The surface that this nanobody covers on its target, an Rrf2 family transcriptional regulator from unclassified Chloroflexota, is built mostly from helices and loops. It offers a row of glutamates along one helix, a small nonpolar patch of alanines and an isoleucine, and a few arginines. Every structure and outcome here is computed, and none comes from a binding measurement.

Target sequence: MRISTKGEYGIRAMLDLAHHYGEGYIQSSDIAERHQIPENYLCQLLITLRKAGLIRSRRGPQGGHMLSRPPEQISMAAVVIALEGPVAPMSCAQEGIVHDCHLGEACAVREVWLQITEATEKILEETSFRSLLQREKEGLAIRN

Starting nanobody: EVQLVESGGGLVQAGGSLRLSCVASGITSPLRTVAWYRQPPGNERDWVATIIRERLFYADSVKGRFTVSRDNAKNTLYLQMNSLEPEDTATYYCWDDLRIIWGQGTLVTVSS

Predicted complex (target, then binder):
Amino acid sequence: MRISTKGEYGIRAMLDLAHHYGEGYIQSSDIAERHQIPENYLCQLLITLRKAGLIRSRRGPQGGHMLSRPPEQISMAAVVIALEGPVAPMSCAQEGIVHDCHLGEACAVREVWLQITEATEKILEETSFRSLLQREKEGLAIRN
Amino acid sequence: EVQLVESGGGLVQAGGSLRLSCVASGITSPLRTVAWYRQPPGNERDWVATIIRERLFYADSVKGRFTVSRDNAKNTLYLQMNSLEPEDTATYYCWDDLRIIWGQGTLVTVSS
């Protein structure tokens, strides 16, 4: 799995909103400036994140964006899947694909892809945006 | 096609209980990261409760009164709502984080 620019910028935006959780709505222009994201591109990412239930948005001069729930209940899995799609490395490991067992070796290989998918989903599901913020603090402390 | 269908809403007196169900169809793997939201009349959709694999989370406003659970043999997410208050009146939606899909909603009305 390779994270695109869409995924990278979307994760930065979500981290910014997590840092400011509890401060009300955050303007997209402020997020874009802090994280060096082209504002028009950021606005499209925020629409995607809102449709995925990860943020709420409000129009007007007092409006902006905020997380839809506390950062400890928003997993990296939800954000990655919303921005990049399913995490399965092969289509045969994705939900809704008709599995044909006439390829005995393909069944064994598909089982490996299913294991990789499960492991990836578990890591991402167990990684909350609160834990990412905490890891940033610990990483800085360790390197000092 | 993956669909989430909520049921169990209705009219209930304050102090009463309701159990909501959300049945997932078209899935081939279990429900793992799923949530309940609610939208009070004229208001924004608010988070209620989440299951992330085996961990449970609740909004402060419902903690102690609501219990979220799931039965993966039936592909069903539940919300047990006890000690209901008029402020719990809303359309309740189920949500799947990994499949990026909402249910249609079920209306709960709590009369005083």
């Amino acid at each position: 799995m390779r994270i695109s620019t869409k995924g990278e910028y979307g994760i930065r935006a979500m981290l910014d909103l997590a840092h400011h959780y509890g401060e009300g709505y955050i303007q997209s222009s402020d997020i874009a400036e802090r994280h060096q994201i082209p504002e028009n591109y950021l606005c499209q990412l925020l629409i995607t994140l809102r449709k995925a239930g990860l943020i709420r948005s409000r129009r007007g001069p007092q409006g902006g964006h905020m997380l839809s729930r506390p950062p400890e209940q928003i997993s990296m899995a939800a954000v990655v899947i919303a921005l990049e799609g399913p995490v399965a490395p092969m289509s045969c490991a994705q939900e809704g694909i008709v599995h044909d067992c006439h390829l005995g070796e393909a069944c064994a290989v598909r089982e490996v892809w299913l294991q990789i998918t499960e492991a990836t989903e578990k890591i991402l599901e167990e990684t909350s945006f609160r834990s990412l913020l905490q890891r940033e603090k610990e990483g800085l402390a360790i390197r000092n | 096609e993956v669909q989430l269908v909520e049921s169990g809403g209705g009219l209930v007196q304050a102090g009463g209980s309701l159990r909501l169900s959300c049945v997932a169809s078209g899935i081939t793997s279990p429900l793992r990261t799923v949530a309940w939201y609610r939208q009070p009349p004229g208001n924004e959709r608010d988070w209620v409760a989440t299951i992330i694999r085996e961990r449970l989370f609740y909004a402060d406003s419902v903690k102690g009164r609501f219990t979220v659970s799931r039965d993966n043999a039936k592909n069903t997410l539940y919300l047990q709502m006890n000690s209901l208050e008029p402020e719990d009146t809303a359309t309740y939606y189920c949500w799947d984080d990994l499949r990026i899909i909402w249910g249609q909603g079920t209306l709960v009305t709590v009369s005083s």

Residues are numbered sequentially along each chain, not by an antibody scheme. Each round swaps binder residues in the best design so far and is compared with it.

Round 1 combines Arg32Asn in CDR1, Phe57Ser in CDR2 and Ile100Phe in CDR3, and the modelled interaction stays about the same. Asn32 gives up arginine's salt bridges to target Glu118, Glu121 and Glu125, and Phe100 loses contact with target Ile81. New hydrogen bonds, from Ser57 to target Gln73 and from binder Arg55 to the backbone of target Glu72, may compensate. The starting design is kept.

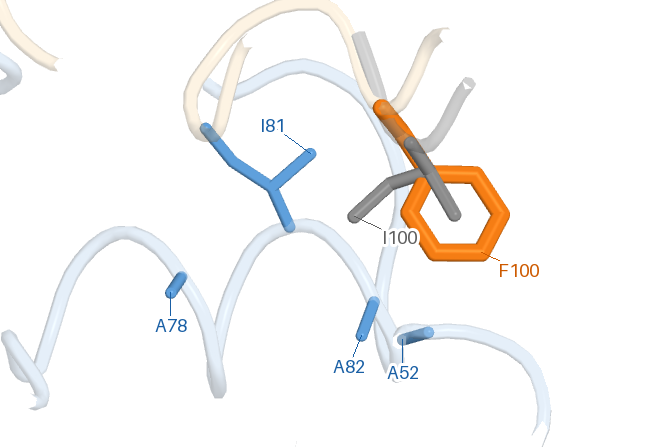
Ile100Phe beside target Ala52, Ile81 and Ala82, with the old side chain gray, the new one orange and target residues blue. Here and below, any dashes link polar atoms that lie close in one sampled model; the text follows the consensus of the predictions, so the two can differ.

Round 2 tries Ile27Val in CDR1, leaving the modelled interaction essentially unchanged. Either side chain only grazes target Glu95, so trimming a carbon probably matters little. Binder Thr33 loses its hydrogen bond to target Glu125 at no apparent cost. Ile27 stays.

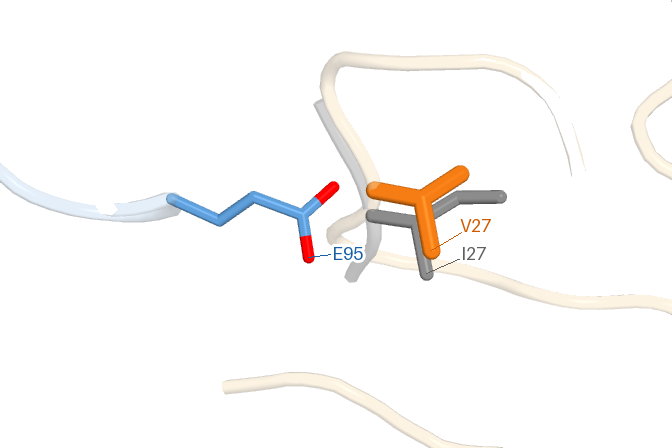
Ile27Val near target Glu95.

In round 3, Thr33Gly in CDR1 and Ile100Leu make no real difference to the modelled interaction. Glycine lacks the hydroxyl that bonded to target Glu125, again suggesting that this bond is dispensable. Leu100 rests on target Ile81 and Ala82 but leaves Ala52. Neither swap is kept.

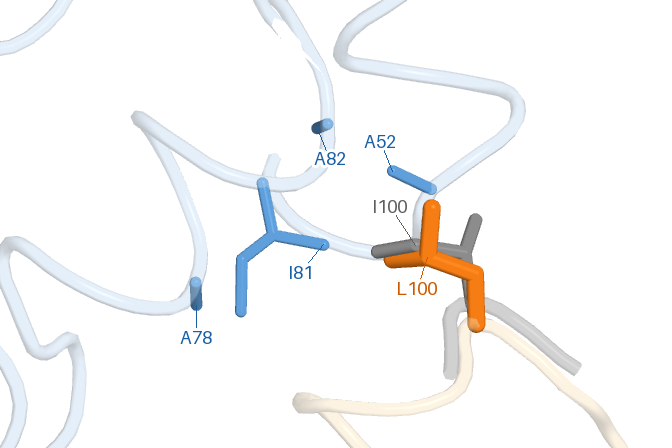
Ile100Leu with target Ala52, Ile81 and Ala82.

Round 4 brings Ser29Gly in CDR1 with Asp97His and Arg99Gln in CDR3, and the modelled interaction gets much weaker. Previously, Asp97 paired with target Arg69, while Arg99 and the backbone of Ser29 held target Glu95. The variant cannot be placed reliably on the target, so blaming the removal of two charge pairs is an inference. It is dropped.

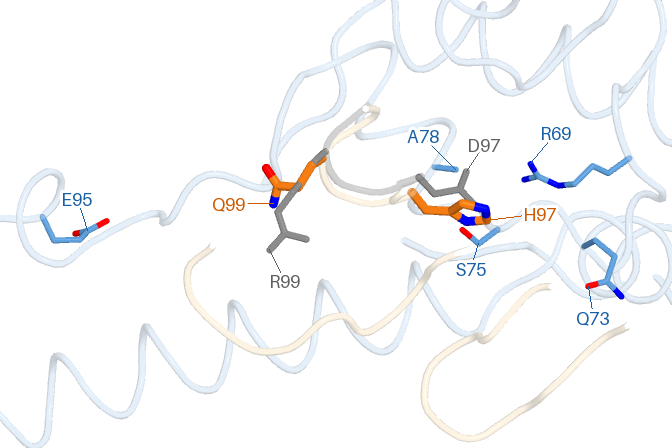
Asp97His and Arg99Gln with target Arg69, Ala78 and Glu95.

With Thr33Ser and Ile100Arg in round 5, the modelled interaction holds level. Ser33 only brushes target Glu125. Arg100 lies against target Ile81 and Ala82, plausibly using its hydrocarbon stem as isoleucine used its own carbons, and binder Trp95 gains a hydrogen bond to the backbone of target Ala52. The starting design remains the best so far.

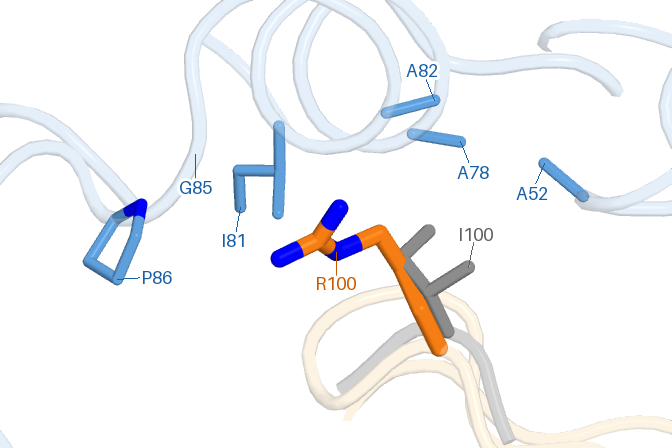
Ile100Arg with target Ala52, Ile81 and Ala82.

Round 6 tests Arg32Lys, Leu98Asn in CDR3 and Ile100Arg, which weaken the modelled interaction greatly and are discarded. No dependable binding geometry emerges. Since Arg100 was just tolerated and lysine preserves the charge at 32, suspicion falls on Asn98, a polar replacement for a leucine that sat against target Ile81 and Glu125.

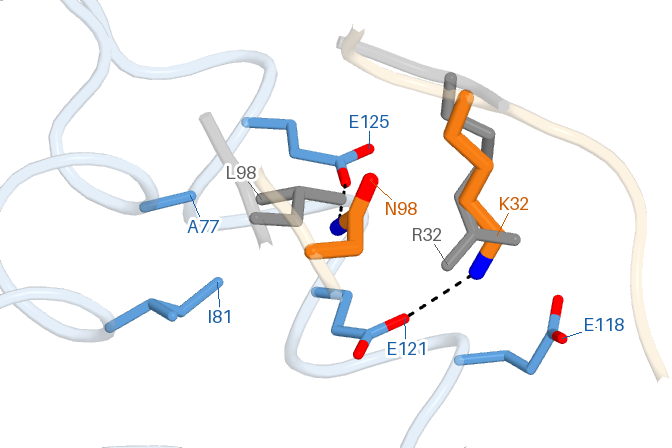
Arg32Lys and Leu98Asn with target Ile81, Glu118, Glu121 and Glu125.

Round 7 pairs Arg32Lys with Thr33Ser, and the modelled interaction gets stronger. Lys32 bridges to target Glu118 and Glu121 but lacks arginine's bridge to Glu125, while Ser33 keeps threonine's hydrogen bond to that glutamate. Both suit an acidic helix, though these contacts do not explain the gain. Both are carried forward.

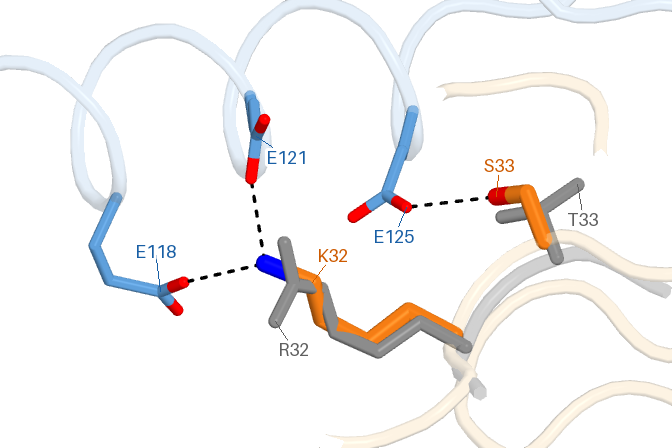
Arg32Lys and Thr33Ser with target Glu118, Glu121 and Glu125.

In round 8, Ser29Arg alone strengthens the modelled interaction. Serine's side-chain hydrogen bond to target Glu95 goes, but the backbone bond stays, and the long, positive arginine reaches target Glu118 and Glu121. Binder Lys32 also picks up a salt bridge to target Glu125. Fuller pairing with the glutamate row is the likely reason, and Arg29 is kept.

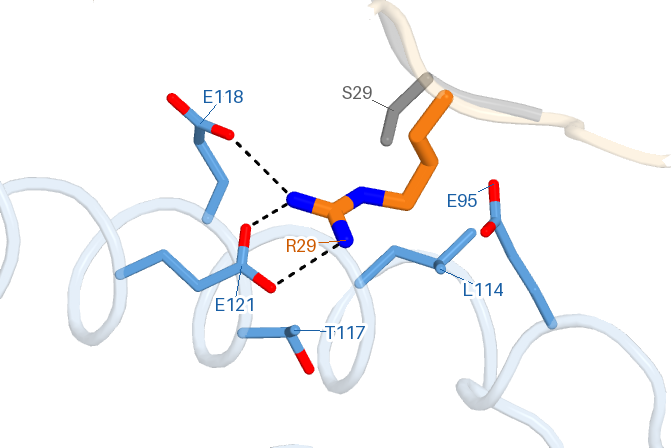
Ser29Arg with target Glu95, Glu118 and Glu121.

Round 9 makes the single swap Ile27Arg, and the modelled interaction gets weaker. Like isoleucine, arginine hardly reaches target Glu95, and it forms no salt bridge. Its binder neighbor Thr28 loses its hydrogen bonds to that glutamate, which may outweigh contacts gained elsewhere. Added positive charge seems to need a partner within reach. Ile27 stays.

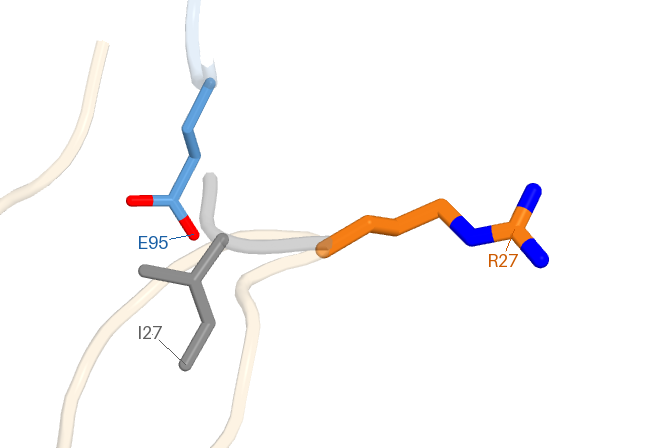
Ile27Arg near target Glu95.

Round 10 joins Lys32Asn to the CDR3 swaps Trp95Phe and Leu98Trp, giving a far weaker modelled interaction. Asn32 trades the salt bridges for a hydrogen bond to target Glu125, and Phe95 still rests on target Ala52. Trp98 spreads onto target Ala77 and Glu121, while binder Ser33 and Arg53 lose contacts with the acidic helix. Lost charge and added bulk could both contribute, and nothing is kept.

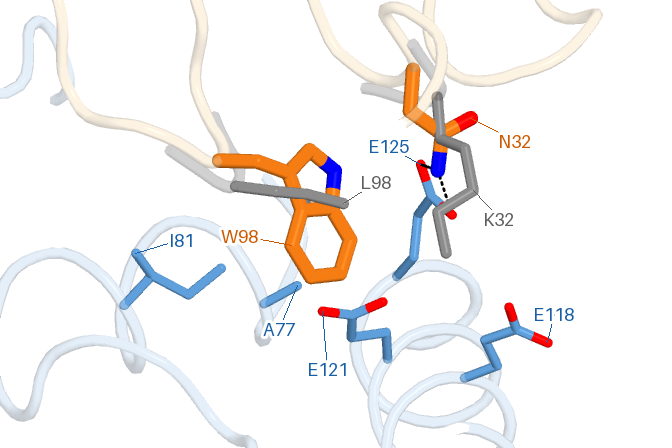
Leu98Trp and Lys32Asn with target Ala77, Ile81, Glu121 and Glu125.

After Thr28Ile in CDR1 and Leu98Phe in round 11, the modelled interaction is much weaker. Ile28 keeps the backbone bond to target Glu95 but replaces the hydroxyl's bond with packing. Phe98 touches target Ala77 and Glu121 as well as leucine's partners, yet binder Lys32 loses its bridge to target Glu125. The ring may crowd the charged groups nearby. The pair is set aside.

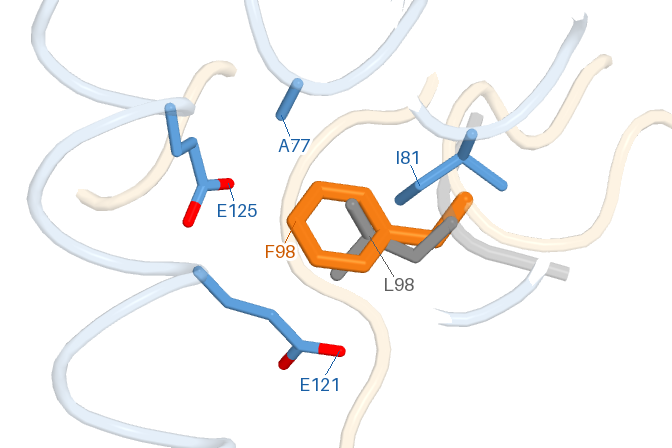
Leu98Phe with target Ala77, Ile81, Glu121 and Glu125.

Round 12 introduces Ser33Asp, Asp97Lys and Leu98Met, and the modelled interaction weakens sharply. With no trustworthy complex to inspect, the old contacts suggest repulsion: Asp33 would face target Glu125, and Lys97 would face target Arg69. Methionine's share cannot be separated, and all three are dropped.

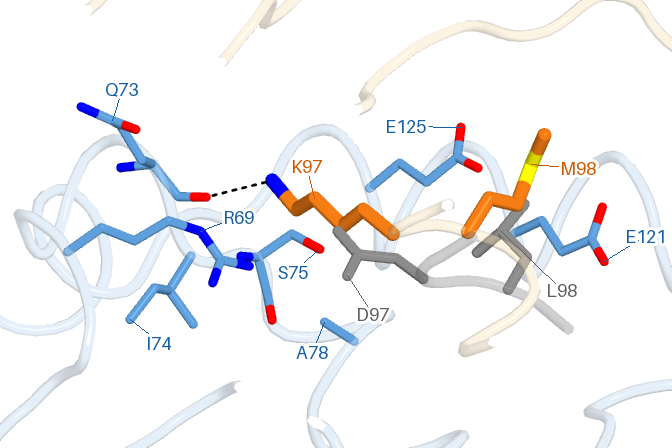
Asp97Lys and Leu98Met with target Arg69, Ala78 and Glu125.

In round 13, Arg29Val and Leu98Phe leave the modelled interaction far weaker and are not kept. Valine touches target Glu95 but cannot form salt bridges to Glu118 and Glu121, and binder Thr28 loses its hydrogen bonds. Phe98 makes the same contacts as in round 11, and binder Lys32 again loses its bridge to target Glu125, hinting that the ring disturbs it.

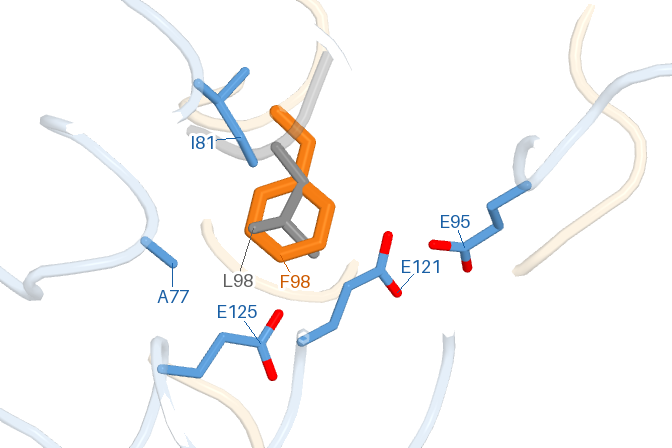
Leu98Phe with target Ala77, Ile81, Glu95, Glu121 and Glu125.

Round 14 combines Thr28Ile, Ile52Gln in CDR2 and Ile100Gln, and the modelled interaction grows stronger. Where Ile52 leaned on target Gln73 and Glu125, glutamine's amide hydrogen-bonds to the Gln73 backbone. Gln100 still lies on target Ile81 and Ala82, and Ile28 behaves as in round 11. The new bond may help, but no swap is isolated, and all three are carried forward.

The tolerance of Ile28 points to Phe98 as the problem in round 11. However, binder Lys32 lets go of target Glu125 here too, so that lost bridge alone is unlikely to explain the ring's cost.

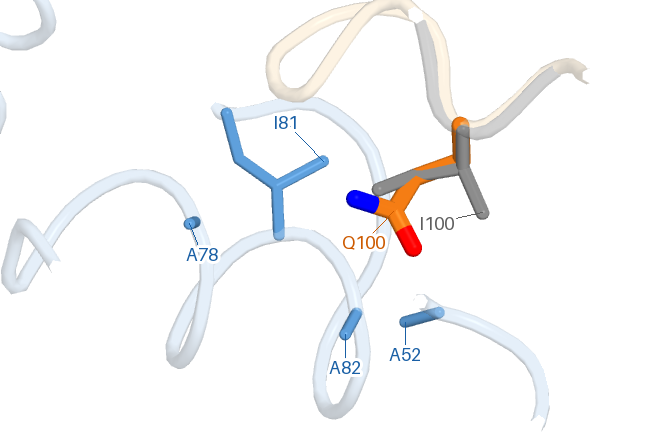
Ile100Gln with target Ala52, Ile81 and Ala82.

Round 15 tries Lys32Leu with Phe57Ile, and the modelled interaction gets much weaker. Uncharged leucine forfeits the bridges to target Glu118 and Glu121. Ile57 keeps target Gln73 but no longer covers Glu72, and binder Thr50 loses its hold on target Gln73. Either swap could be responsible, and both are dropped.

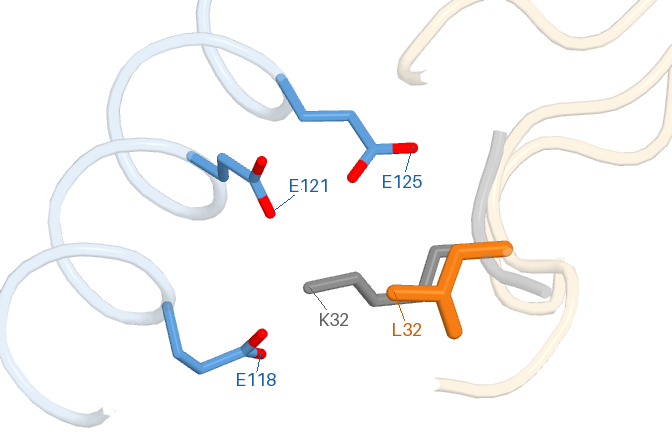
Lys32Leu with target Glu118, Glu121 and Glu125.

Phe57Leu and Asp97Gln, in round 16, greatly weaken the modelled interaction. Gln97 stays against target Ala78 but has no charge to pair with Arg69. Leu57 loses target Glu72, and binder Trp47 and Thr50 also shed contacts. The missing salt bridge would fit rounds 4 and 12, although position 57 may share the blame. Neither swap is kept.

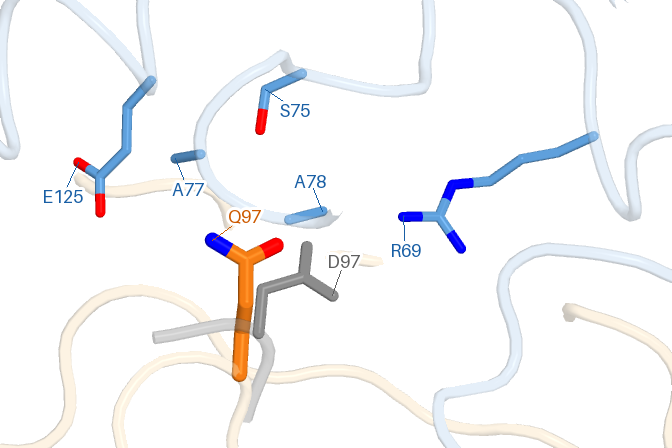
Asp97Gln with target Arg69, Ser75 and Ala78.

Round 17 makes Ile27Lys, Phe57His and Arg99Asn, and the modelled interaction becomes far weaker. Lys27 reaches target Gly96 and Val98, and His57 hydrogen-bonds to target Gln73 while leaving Glu72. Asn99 loses the salt bridge to target Glu95, binder Ile28 releases the same glutamate, and binder Lys32 loses target Glu118. The looser grip on Glu95 plausibly outweighs the gains, and the variant is discarded.

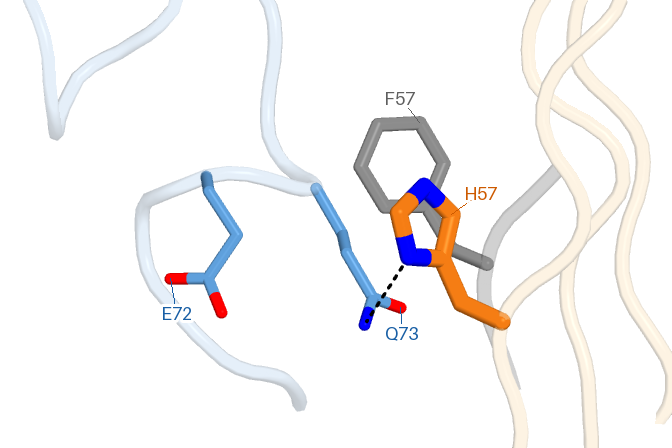
Phe57His with target Glu72 and Gln73.

The best design overall comes from round 14 and carries Thr28Ile, Ser29Arg, Arg32Lys, Thr33Ser, Ile52Gln and Ile100Gln. Its modelled interaction is much stronger than the starting design's, and its interface is predicted with confidence.

Final nanobody: EVQLVESGGGLVQAGGSLRLSCVASGIIRPLKSVAWYRQPPGNERDWVATIQRERLFYADSVKGRFTVSRDNAKNTLYLQMNSLEPEDTATYYCWDDLRQIWGQGTLVTVSS

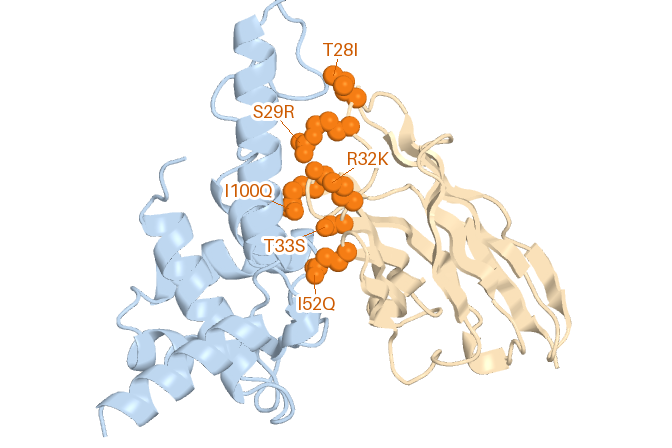
The final complex, with the target pale blue, the binder pale orange and side chains that differ from the start as orange spheres.

Against this target, the predictions favor long, positive side chains facing the glutamate row. Binder Arg29 has the clearest support, having been tested alone, and Lys32 and Arg53 meet the same helix. They also favor keeping Asp97 opposite target Arg69, Arg99 opposite target Glu95, and a medium-sized, nonpolar leucine at 98 against target Ile81. Every variant altering one of those three has a much weaker predicted interaction, though always alongside other swaps.

The binder's aromatic Tyr37, Trp47, Phe57, Trp95 and Trp102 cover much of the remaining site, and Gln52 adds a hydrogen bond to the target's backbone. Binder positions 33 and 100 accept varied side chains. The predictions argue against removing or reversing the paired charges, placing a ring or a small polar group at 98, and adding positive charge at 27, where it finds no acidic partner.